Client: The target is chemotaxis protein CheW from Opitutae: MSSQISQSGDTDSSPSIAGKFLTFLLGSESYGIEVPSIREIIRMQQITPVPKMPEHVRGVINLRGKVIPVIDLRIKLDLPSAEATDKTCVIVLDIKSESNESALLGIVVDAVEEVLNIESDQIEPSPTHLWRKLR

The starting minibinder is: GFENLNLNGGKFSEETLKDLADFIRAQGRAQGLSEKEIEKLVKEFKSEKSRKVAKKYKNAEAHIDFAFLFTMFRAQGLSADDALDFLEKFQ

Computed backbone of the complex, before any changes:
């Protein structure tokens, strides 16, 4: 846009854009993760179990030589969990540290939905910065 | 600071710390780390910074999560400081 026409009035009367999110389901609830944090999405059956871990720790995956821990958000958040279906996925997150190093973490979700621009009033306050509950 | 975490109802034991260190050794070996790298992990896990972060993890299950994720992030190549910074926020 060659000219800046926005005025303070526009920002006063509407919610700001919180960002571009991939939306996903945990049970009947919708959540979102900012797209820049997503490395990829893979099928559930690639997870290697780790013995003697808490139930929400599903195991590890090997992604091009990197071993990535996988947690089950449904279990961690004490949500209803169901057996895996053909829609069950692992979202692999790439979270940057303050020194710009990457932490890779997989999360199990019931289904991936879509990529949306999400406004700040559509996001509930989050106990973490990794995922947001929508609506 | 807290030398050892509140792993047993507000008290901790040397036995619990040994169990977490042994867990880190097992996970480090599973990731293909050398014994030298593994002992560095154990020392980092016992560091003052690690103890401060681990204070935010309130029970035995949470401390196992902390030790697991710390080991995995270190095996990914994160520095100890960066792994601990992430885990402080993740809790």
């Amino acid at each position: 846009m060659s000219s800046q026409i926005s005025q303070s009035g526009d920002t006063d009367s509407s919610p700001s854009i919180a960002g571009k999110f991939l939306t996903f389901l945990l049970g009947s609830e919708s959540y979102g993760i900012e797209v820049p944090s997503i490395r990829e999405i893979i099928r559930m059956q690639q997870i290697t179990p780790v013995p003697k871990m808490p139930e929400h720790v599903r195991g590890v995956i090997n992604l091009r030589g990197k071993v990535i821990p996988v947690i089950d958000l449904r279990i961690k958040l004490d949500l209803p969990s169901a057996e895996a279906t053909d829609k069950t996925c692992v979202i692999v997150l790439d979270i940057k540290s303050e020194s710009n190093e990457s932490a890779l973490l997989g999360i199990v979700v019931d289904a991936v939905e879509e990529v949306l621009n999400i406004e700040s009033d559509q996001i509930e306050p989050s106990p973490t910065h990794l995922w947001r509950k929508l609506r | 600071g807290f030398e050892n975490l509140n792993l047993n109802g507000g008290k901790f034991s040397e036995e619990t710390l040994k169990d977490l260190a042994d867990f880190i050794r097992a996970q480090g070996r599973a990731q293909g780390l050398s014994e030298k790298e593994i002992e560095k992990l154990v020392k980092e896990f016992k560091s003052e910074k690690s103890r401060k972060v681990a204070k935010k993890y309130k029970n035995a299950e949470a401390h196992i999560d902390f030790a697991f994720l710390f080991t995995m992030f270190r095996a990914q190549g994160l520095s100890a400081d960066d792994a601990l910074d992430f885990l402080e926020k993740f809790q």

Consultant: All structures and outcomes here are computed, from predictions assessed at the binding interface, rather than measured.

Client: Round 1 is E61D+L69S. The binder's E61 touches the target's P54 and H56, and its L69 touches the target's P69. What happens?

Consultant: Computed binding goes down sharply, and no reliable placement emerges. Serine probably cannot replace leucine's nonpolar contact with proline, though either mutation could be responsible. The starting design remains the parent.

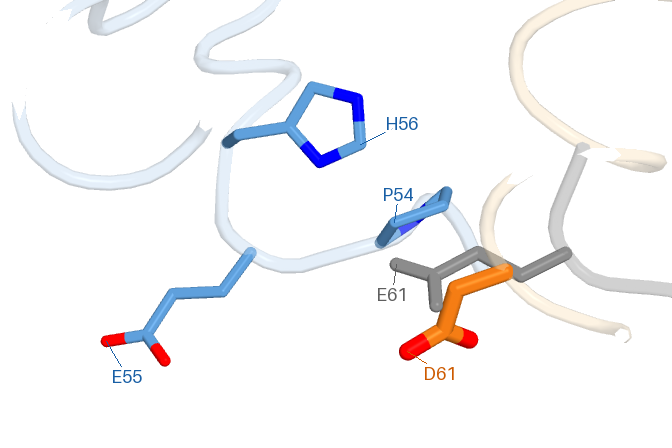
E61D near target P54, E55 and H56, with the old side chain gray, the new one orange and target residues blue. Here and below, any dashes link polar atoms that lie close in one sampled model; only those that persist from model to model count as bonds in the text.

Client: Round 2 is F68K+M72F. F68 lies against target V50, M53, V57, V60 and P69, and M72 also meets P69.

Consultant: The predicted effect is negative. The binder sits differently, with K68 hydrogen-bonding to the backbone of target S102 and F72 touching V57, P69, I71 and L105. A charged lysine likely suits the hydrophobic patch poorly.

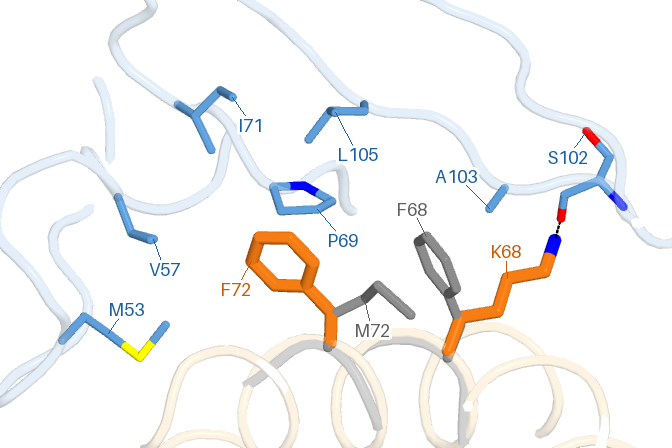
F68K+M72F near target M53, V57, P69 and S102, with the old binder overlaid on the new pose.

Client: Round 3 pairs E61D+L78M. E61 touches target P54 and H56, while L78, in a binder loop, touches target S102 and A103.

Consultant: Computed binding goes up, and this becomes the parent. D61 keeps H56, M78 keeps both neighbors, and the binder's M72 gains target V67. Flexible methionine may settle better against the target's strand, but neither mutation can take sole credit.

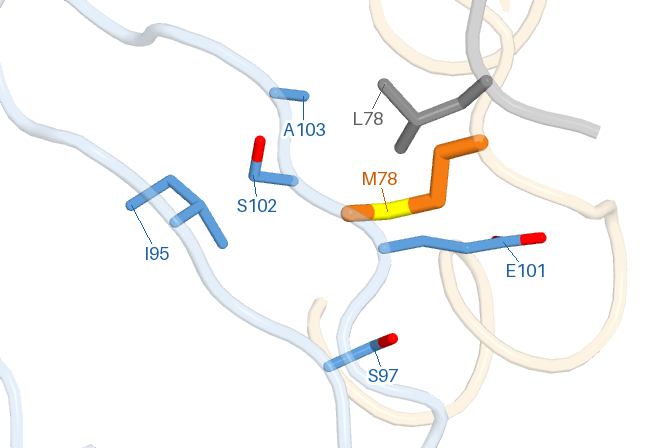
L78M beside target I95, S97, E101, S102 and A103.

Client: What about F23I+Q76E in round 4? F23 contacts target M53. Q76 touches target A103 and hydrogen-bonds to the backbone of L104.

Consultant: The pair is predicted to destabilize the complex greatly, leaving its arrangement uncertain. Glutamate lacks glutamine's hydrogen-bond donor and brings a charge, which may fit badly against that backbone. Losing the ring at 23 could also contribute.

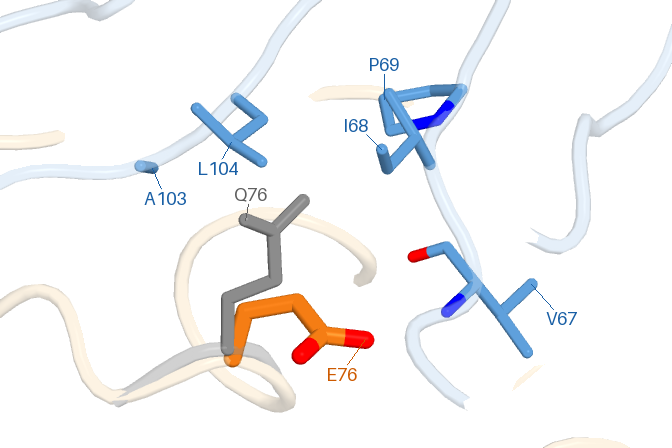
Q76E near target V67, A103 and L104, with the variant overlaid on the parent's pose.

Client: Round 5 is D82E+F86Y. D82 hydrogen-bonds to target S97 and S99, close to the like-charged E101. F86 rests against target I95 and L130.

Consultant: These are expected to hurt badly, and the model cannot place the binder with confidence. A longer acid might overshoot the serines, and tyrosine's hydroxyl might sit awkwardly among nonpolar neighbors.

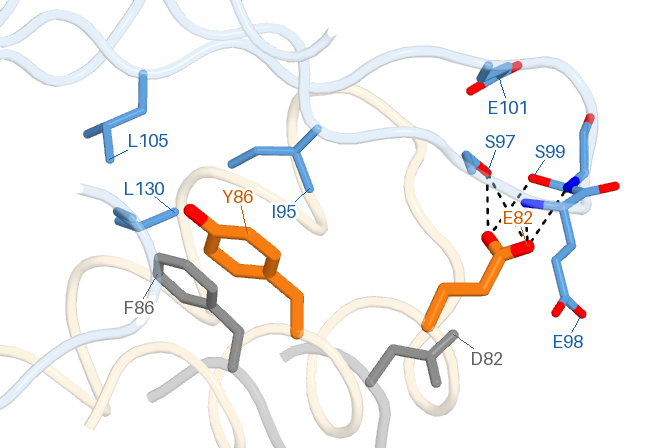
D82E+F86Y with target I95, S97, S99, E101 and L130.

Client: Round 6 brings D61V+F68L. D61 touches target H56, and F68 covers the hydrophobic patch around target V60.

Consultant: Computed binding goes down steeply. V61 still touches H56, but L68 keeps only M53 and V57, losing V50, V60 and P69. That suggests hydrophobicity alone is insufficient without the ring's breadth.

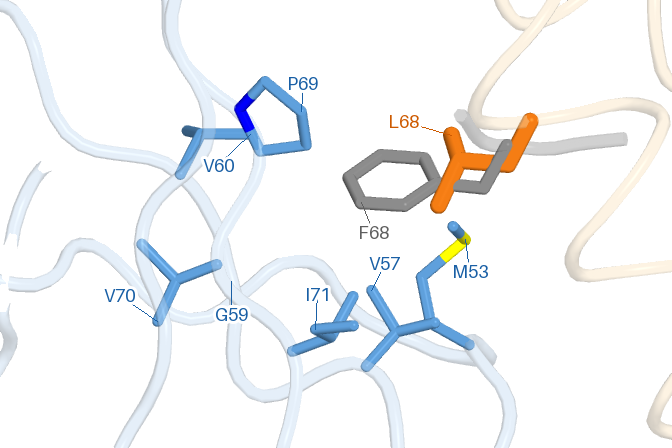
F68L beside target M53, V57, V60 and P69.

Client: And D65N+L69N in round 7? D65 hydrogen-bonds to target H56, and L69 touches target P69.

Consultant: The predicted effect is strongly negative, with no dependable binding geometry. As in round 1, a polar residue replaces L69, so I suspect that lost nonpolar contact, although D65N is not tested separately.

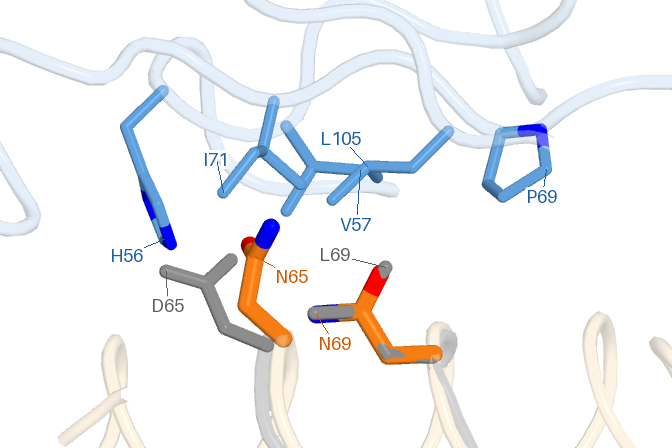
D65N+L69N near target H56, V57 and P69, with the variant overlaid on the parent's pose.

Client: Round 8 is Q76I+K89R. Q76 bonds to the backbone of target L104, while K89 only grazes target P127 and T128.

Consultant: This is predicted to be very damaging, and the binder's position is unresolved. Isoleucine's side chain cannot hydrogen-bond, which seems a likelier cause than exchanging basic residues at a marginal contact.

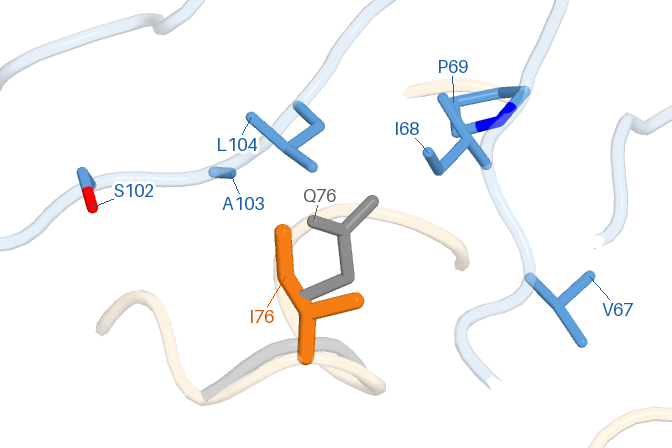
Q76I near target V67, A103 and L104, with the variant overlaid on the parent's pose.

Client: Round 9 tries D61T+Q76W. D61 meets target H56, and Q76 meets target A103 and L104.

Consultant: Computed binding goes down a long way, without a trustworthy model of the complex. Bulky tryptophan probably cannot reproduce glutamine's backbone bond, though D61T may share the blame.

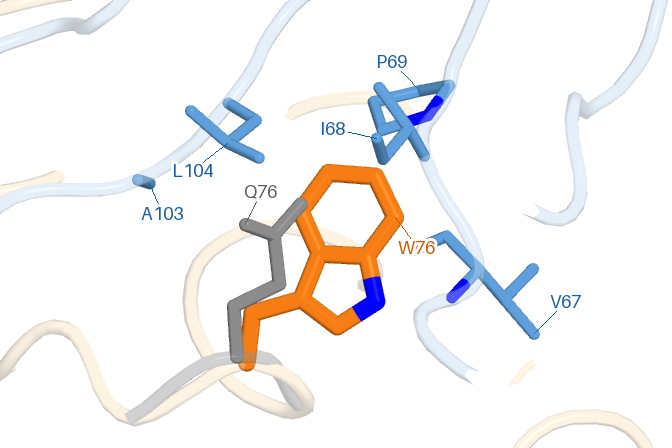
Q76W near target P69, A103 and L104, with the variant overlaid on the parent's pose.

Client: How does round 10, F68G+D82H, fare? F68 covers the target's hydrophobic patch, and D82 bonds to target S97 and S99.

Consultant: It is predicted to destabilize the complex severely, and no clear docking emerges. Glycine removes the ring and tends to weaken helices, while histidine may not fit between the serines.

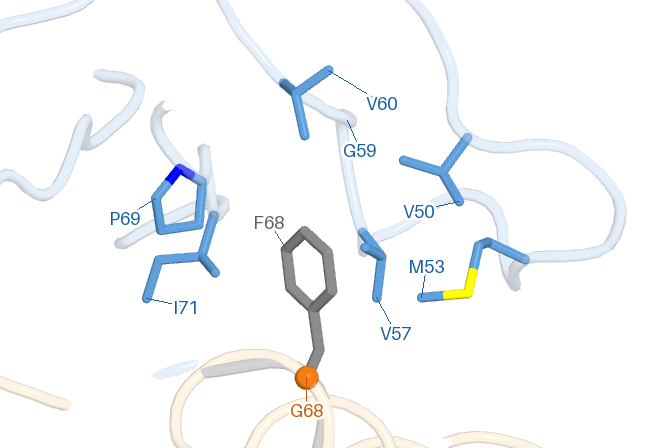
F68G near target V50, M53, V60 and P69, with the variant overlaid on the parent's pose.

Client: Round 11 is F23L+F68Y. Both phenylalanines touch target M53, with F68 also spanning the neighboring valines and P69.

Consultant: The pair is expected to hurt greatly, and the placement is unreliable. Tyrosine keeps the ring, but its hydroxyl may be unwelcome in this nonpolar patch. F23L could also weaken the contact with M53.

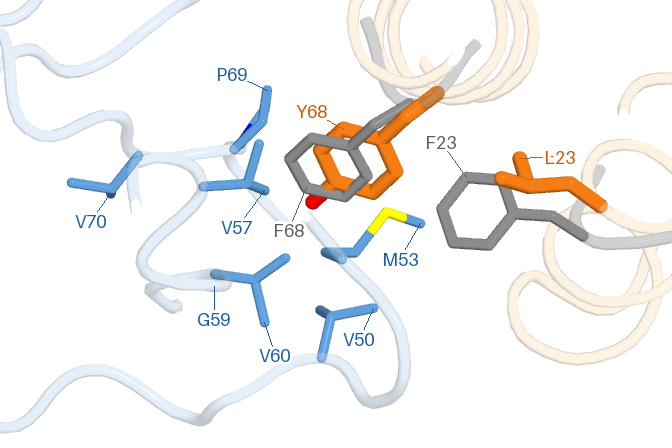
F23L+F68Y with target V50, M53, V57, V60 and P69.

Client: Round 12 combines F68I+D82E, changing the residues that meet the target's hydrophobic patch and its S97 and S99.

Consultant: The predicted effect is heavily negative, with no convincing bound arrangement. Branched isoleucine probably covers the patch less well than phenylalanine. D82E also appears in round 5's loss, so both are suspect.

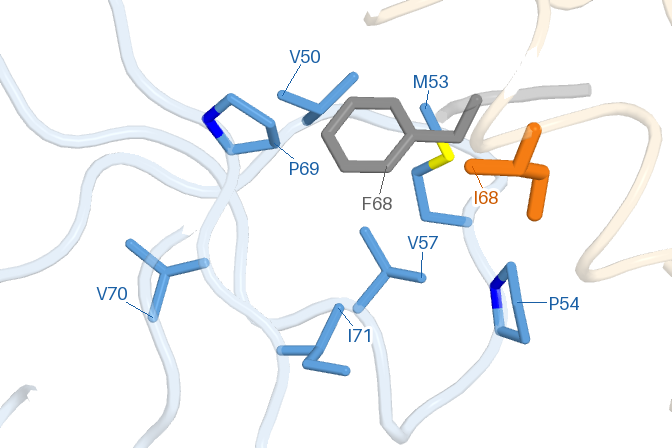
F68I beside target V50, M53, V57 and P69.

Client: Round 13 is D65Q+K89W. D65 hydrogen-bonds to target H56, and K89 brushes target P127 and T128.

Consultant: This is predicted to be tolerated, with little change, so the parent stays. Q65 bonds to target H56 and K76 and touches V57, while W89 contacts target H129. Preserving the H56 bond may explain the tolerance, but the added contacts bring no evident gain.

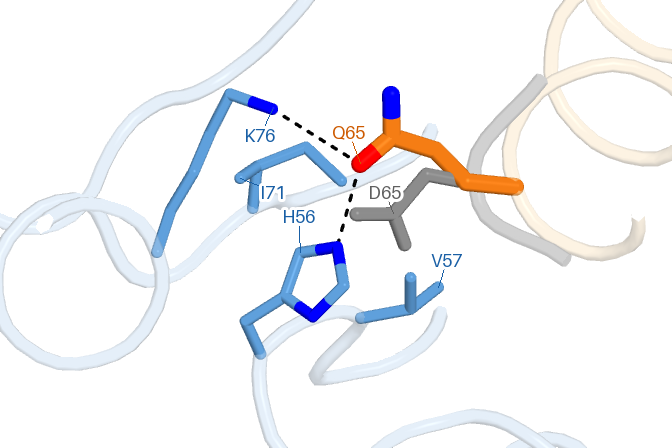
D65Q with target H56, V57, I71 and K76.

Client: In round 14, D61E+Q76E, D61 starts beside target H56 and Q76 bonded to target L104.

Consultant: Computed binding goes down drastically, and the binding mode is uncertain. D61E merely restores the starting residue, so suspicion falls on Q76E and the loss of glutamine's neutral amide.

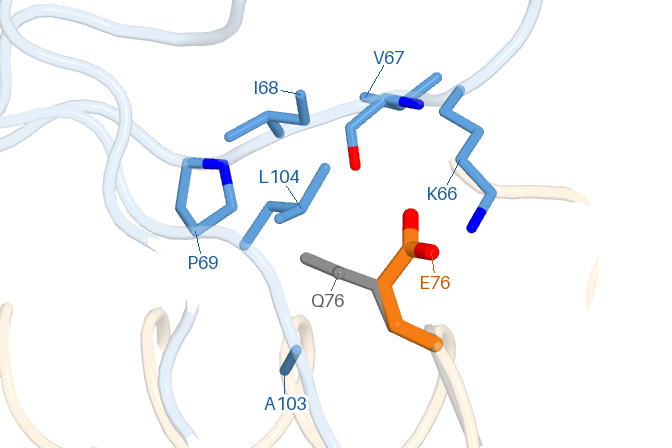
Q76E near target K66, A103 and L104, with the variant overlaid on the parent's pose.

Client: Round 15 is D65S+A83V. D65 bonds to target H56, and A83 has no consistent target contact.

Consultant: The pair is predicted to be advantageous and becomes the parent. S65 keeps the H56 bond, and V83 still makes no lasting contact. The binder's K89 gains target H129, while M78 loses target S102. These contacts do not clearly explain the gain, or which mutation supplies it.

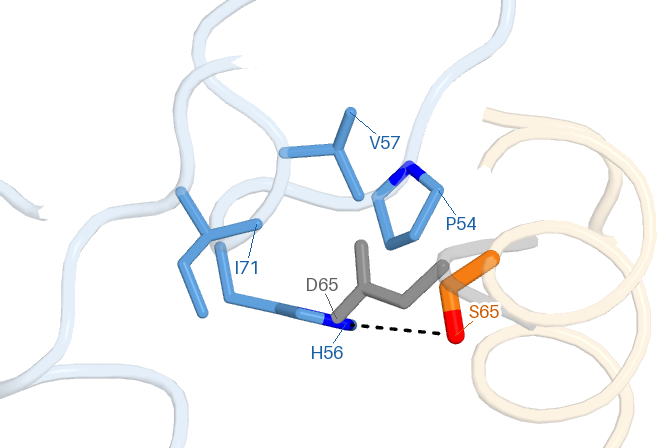
D65S beside target P54, H56, V57 and I71.

Client: Round 16 is F73M+F90P. F73 touches target P69, I95, A103 and L105. F90 touches target I71, K76, L105, L130 and W131, and its backbone bonds to that lysine.

Consultant: These are predicted to be highly damaging. The binder shifts, with M73 keeping only P69 and P90 meeting target H56 and K76. Losing both rings likely strips away much hydrophobic contact, and proline may distort the helix.

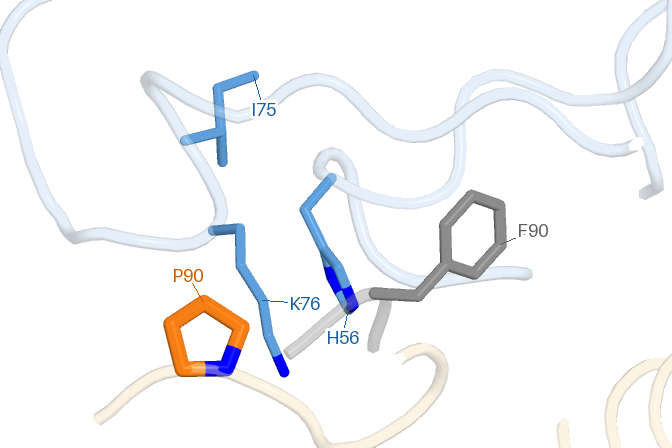
F90P near target H56, I75 and K76, with the old binder overlaid on the new pose.

Client: Round 17 is D61E+F86L. D61 now touches target P54, and F86 touches target I95 and L130.

Consultant: Computed binding stays about level, so the parent is retained. E61 keeps P54, and L86 keeps I95 but loses L130. Elsewhere contacts trade off: the binder's M78, for example, gains target E101 and S102 but loses I95. A smaller nonpolar residue seems acceptable at 86.

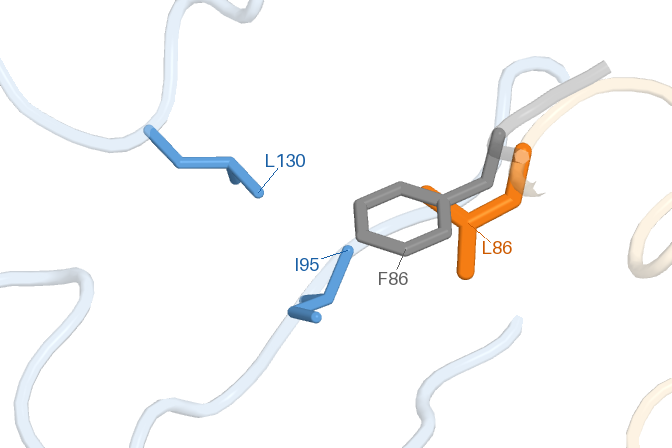
F86L beside target I95 and L130.

Client: Which design comes out best?

Consultant: The round 15 design, carrying E61D+D65S+L78M+A83V. Its predicted binding is far better than the start's, and its interface is confidently modelled.

Its sequence is: GFENLNLNGGKFSEETLKDLADFIRAQGRAQGLSEKEIEKLVKEFKSEKSRKVAKKYKNADAHISFAFLFTMFRAQGMSADDVLDFLEKFQ

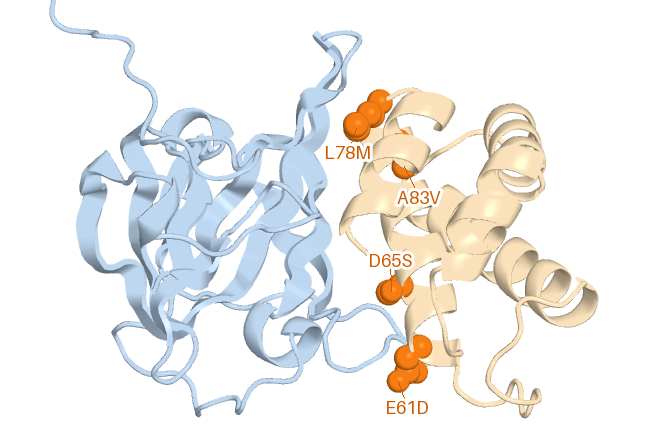
The final complex, with the target pale blue, the binder pale orange and the side chains changed from the start as orange spheres.

Client: What does this target want from a binder?

Consultant: The predictions favor a broad hydrophobic face, mainly on the binder's fourth and fifth helices. F68 covers the target's V50, M53, V57, V60 and P69, flanked by the binder's F23, I64, L69 and M72. F73 and F90 supply further rings around target L105, while M78 and a nonpolar residue at 86 meet target I95.

They also favor well-placed hydrogen bonds: Q76 to the backbone of target L104, D82 to target S97 and S99, and a polar residue at 65, such as serine, to target H56. Position 61 accepts either acid, and 89 appears forgiving.

Because the mutations come in pairs, individual preferences remain inferences. The predictions argue against replacing F68, Q76 or D82, putting polar residues at 69, shrinking F23, or giving up the rings at 73 and 90 together.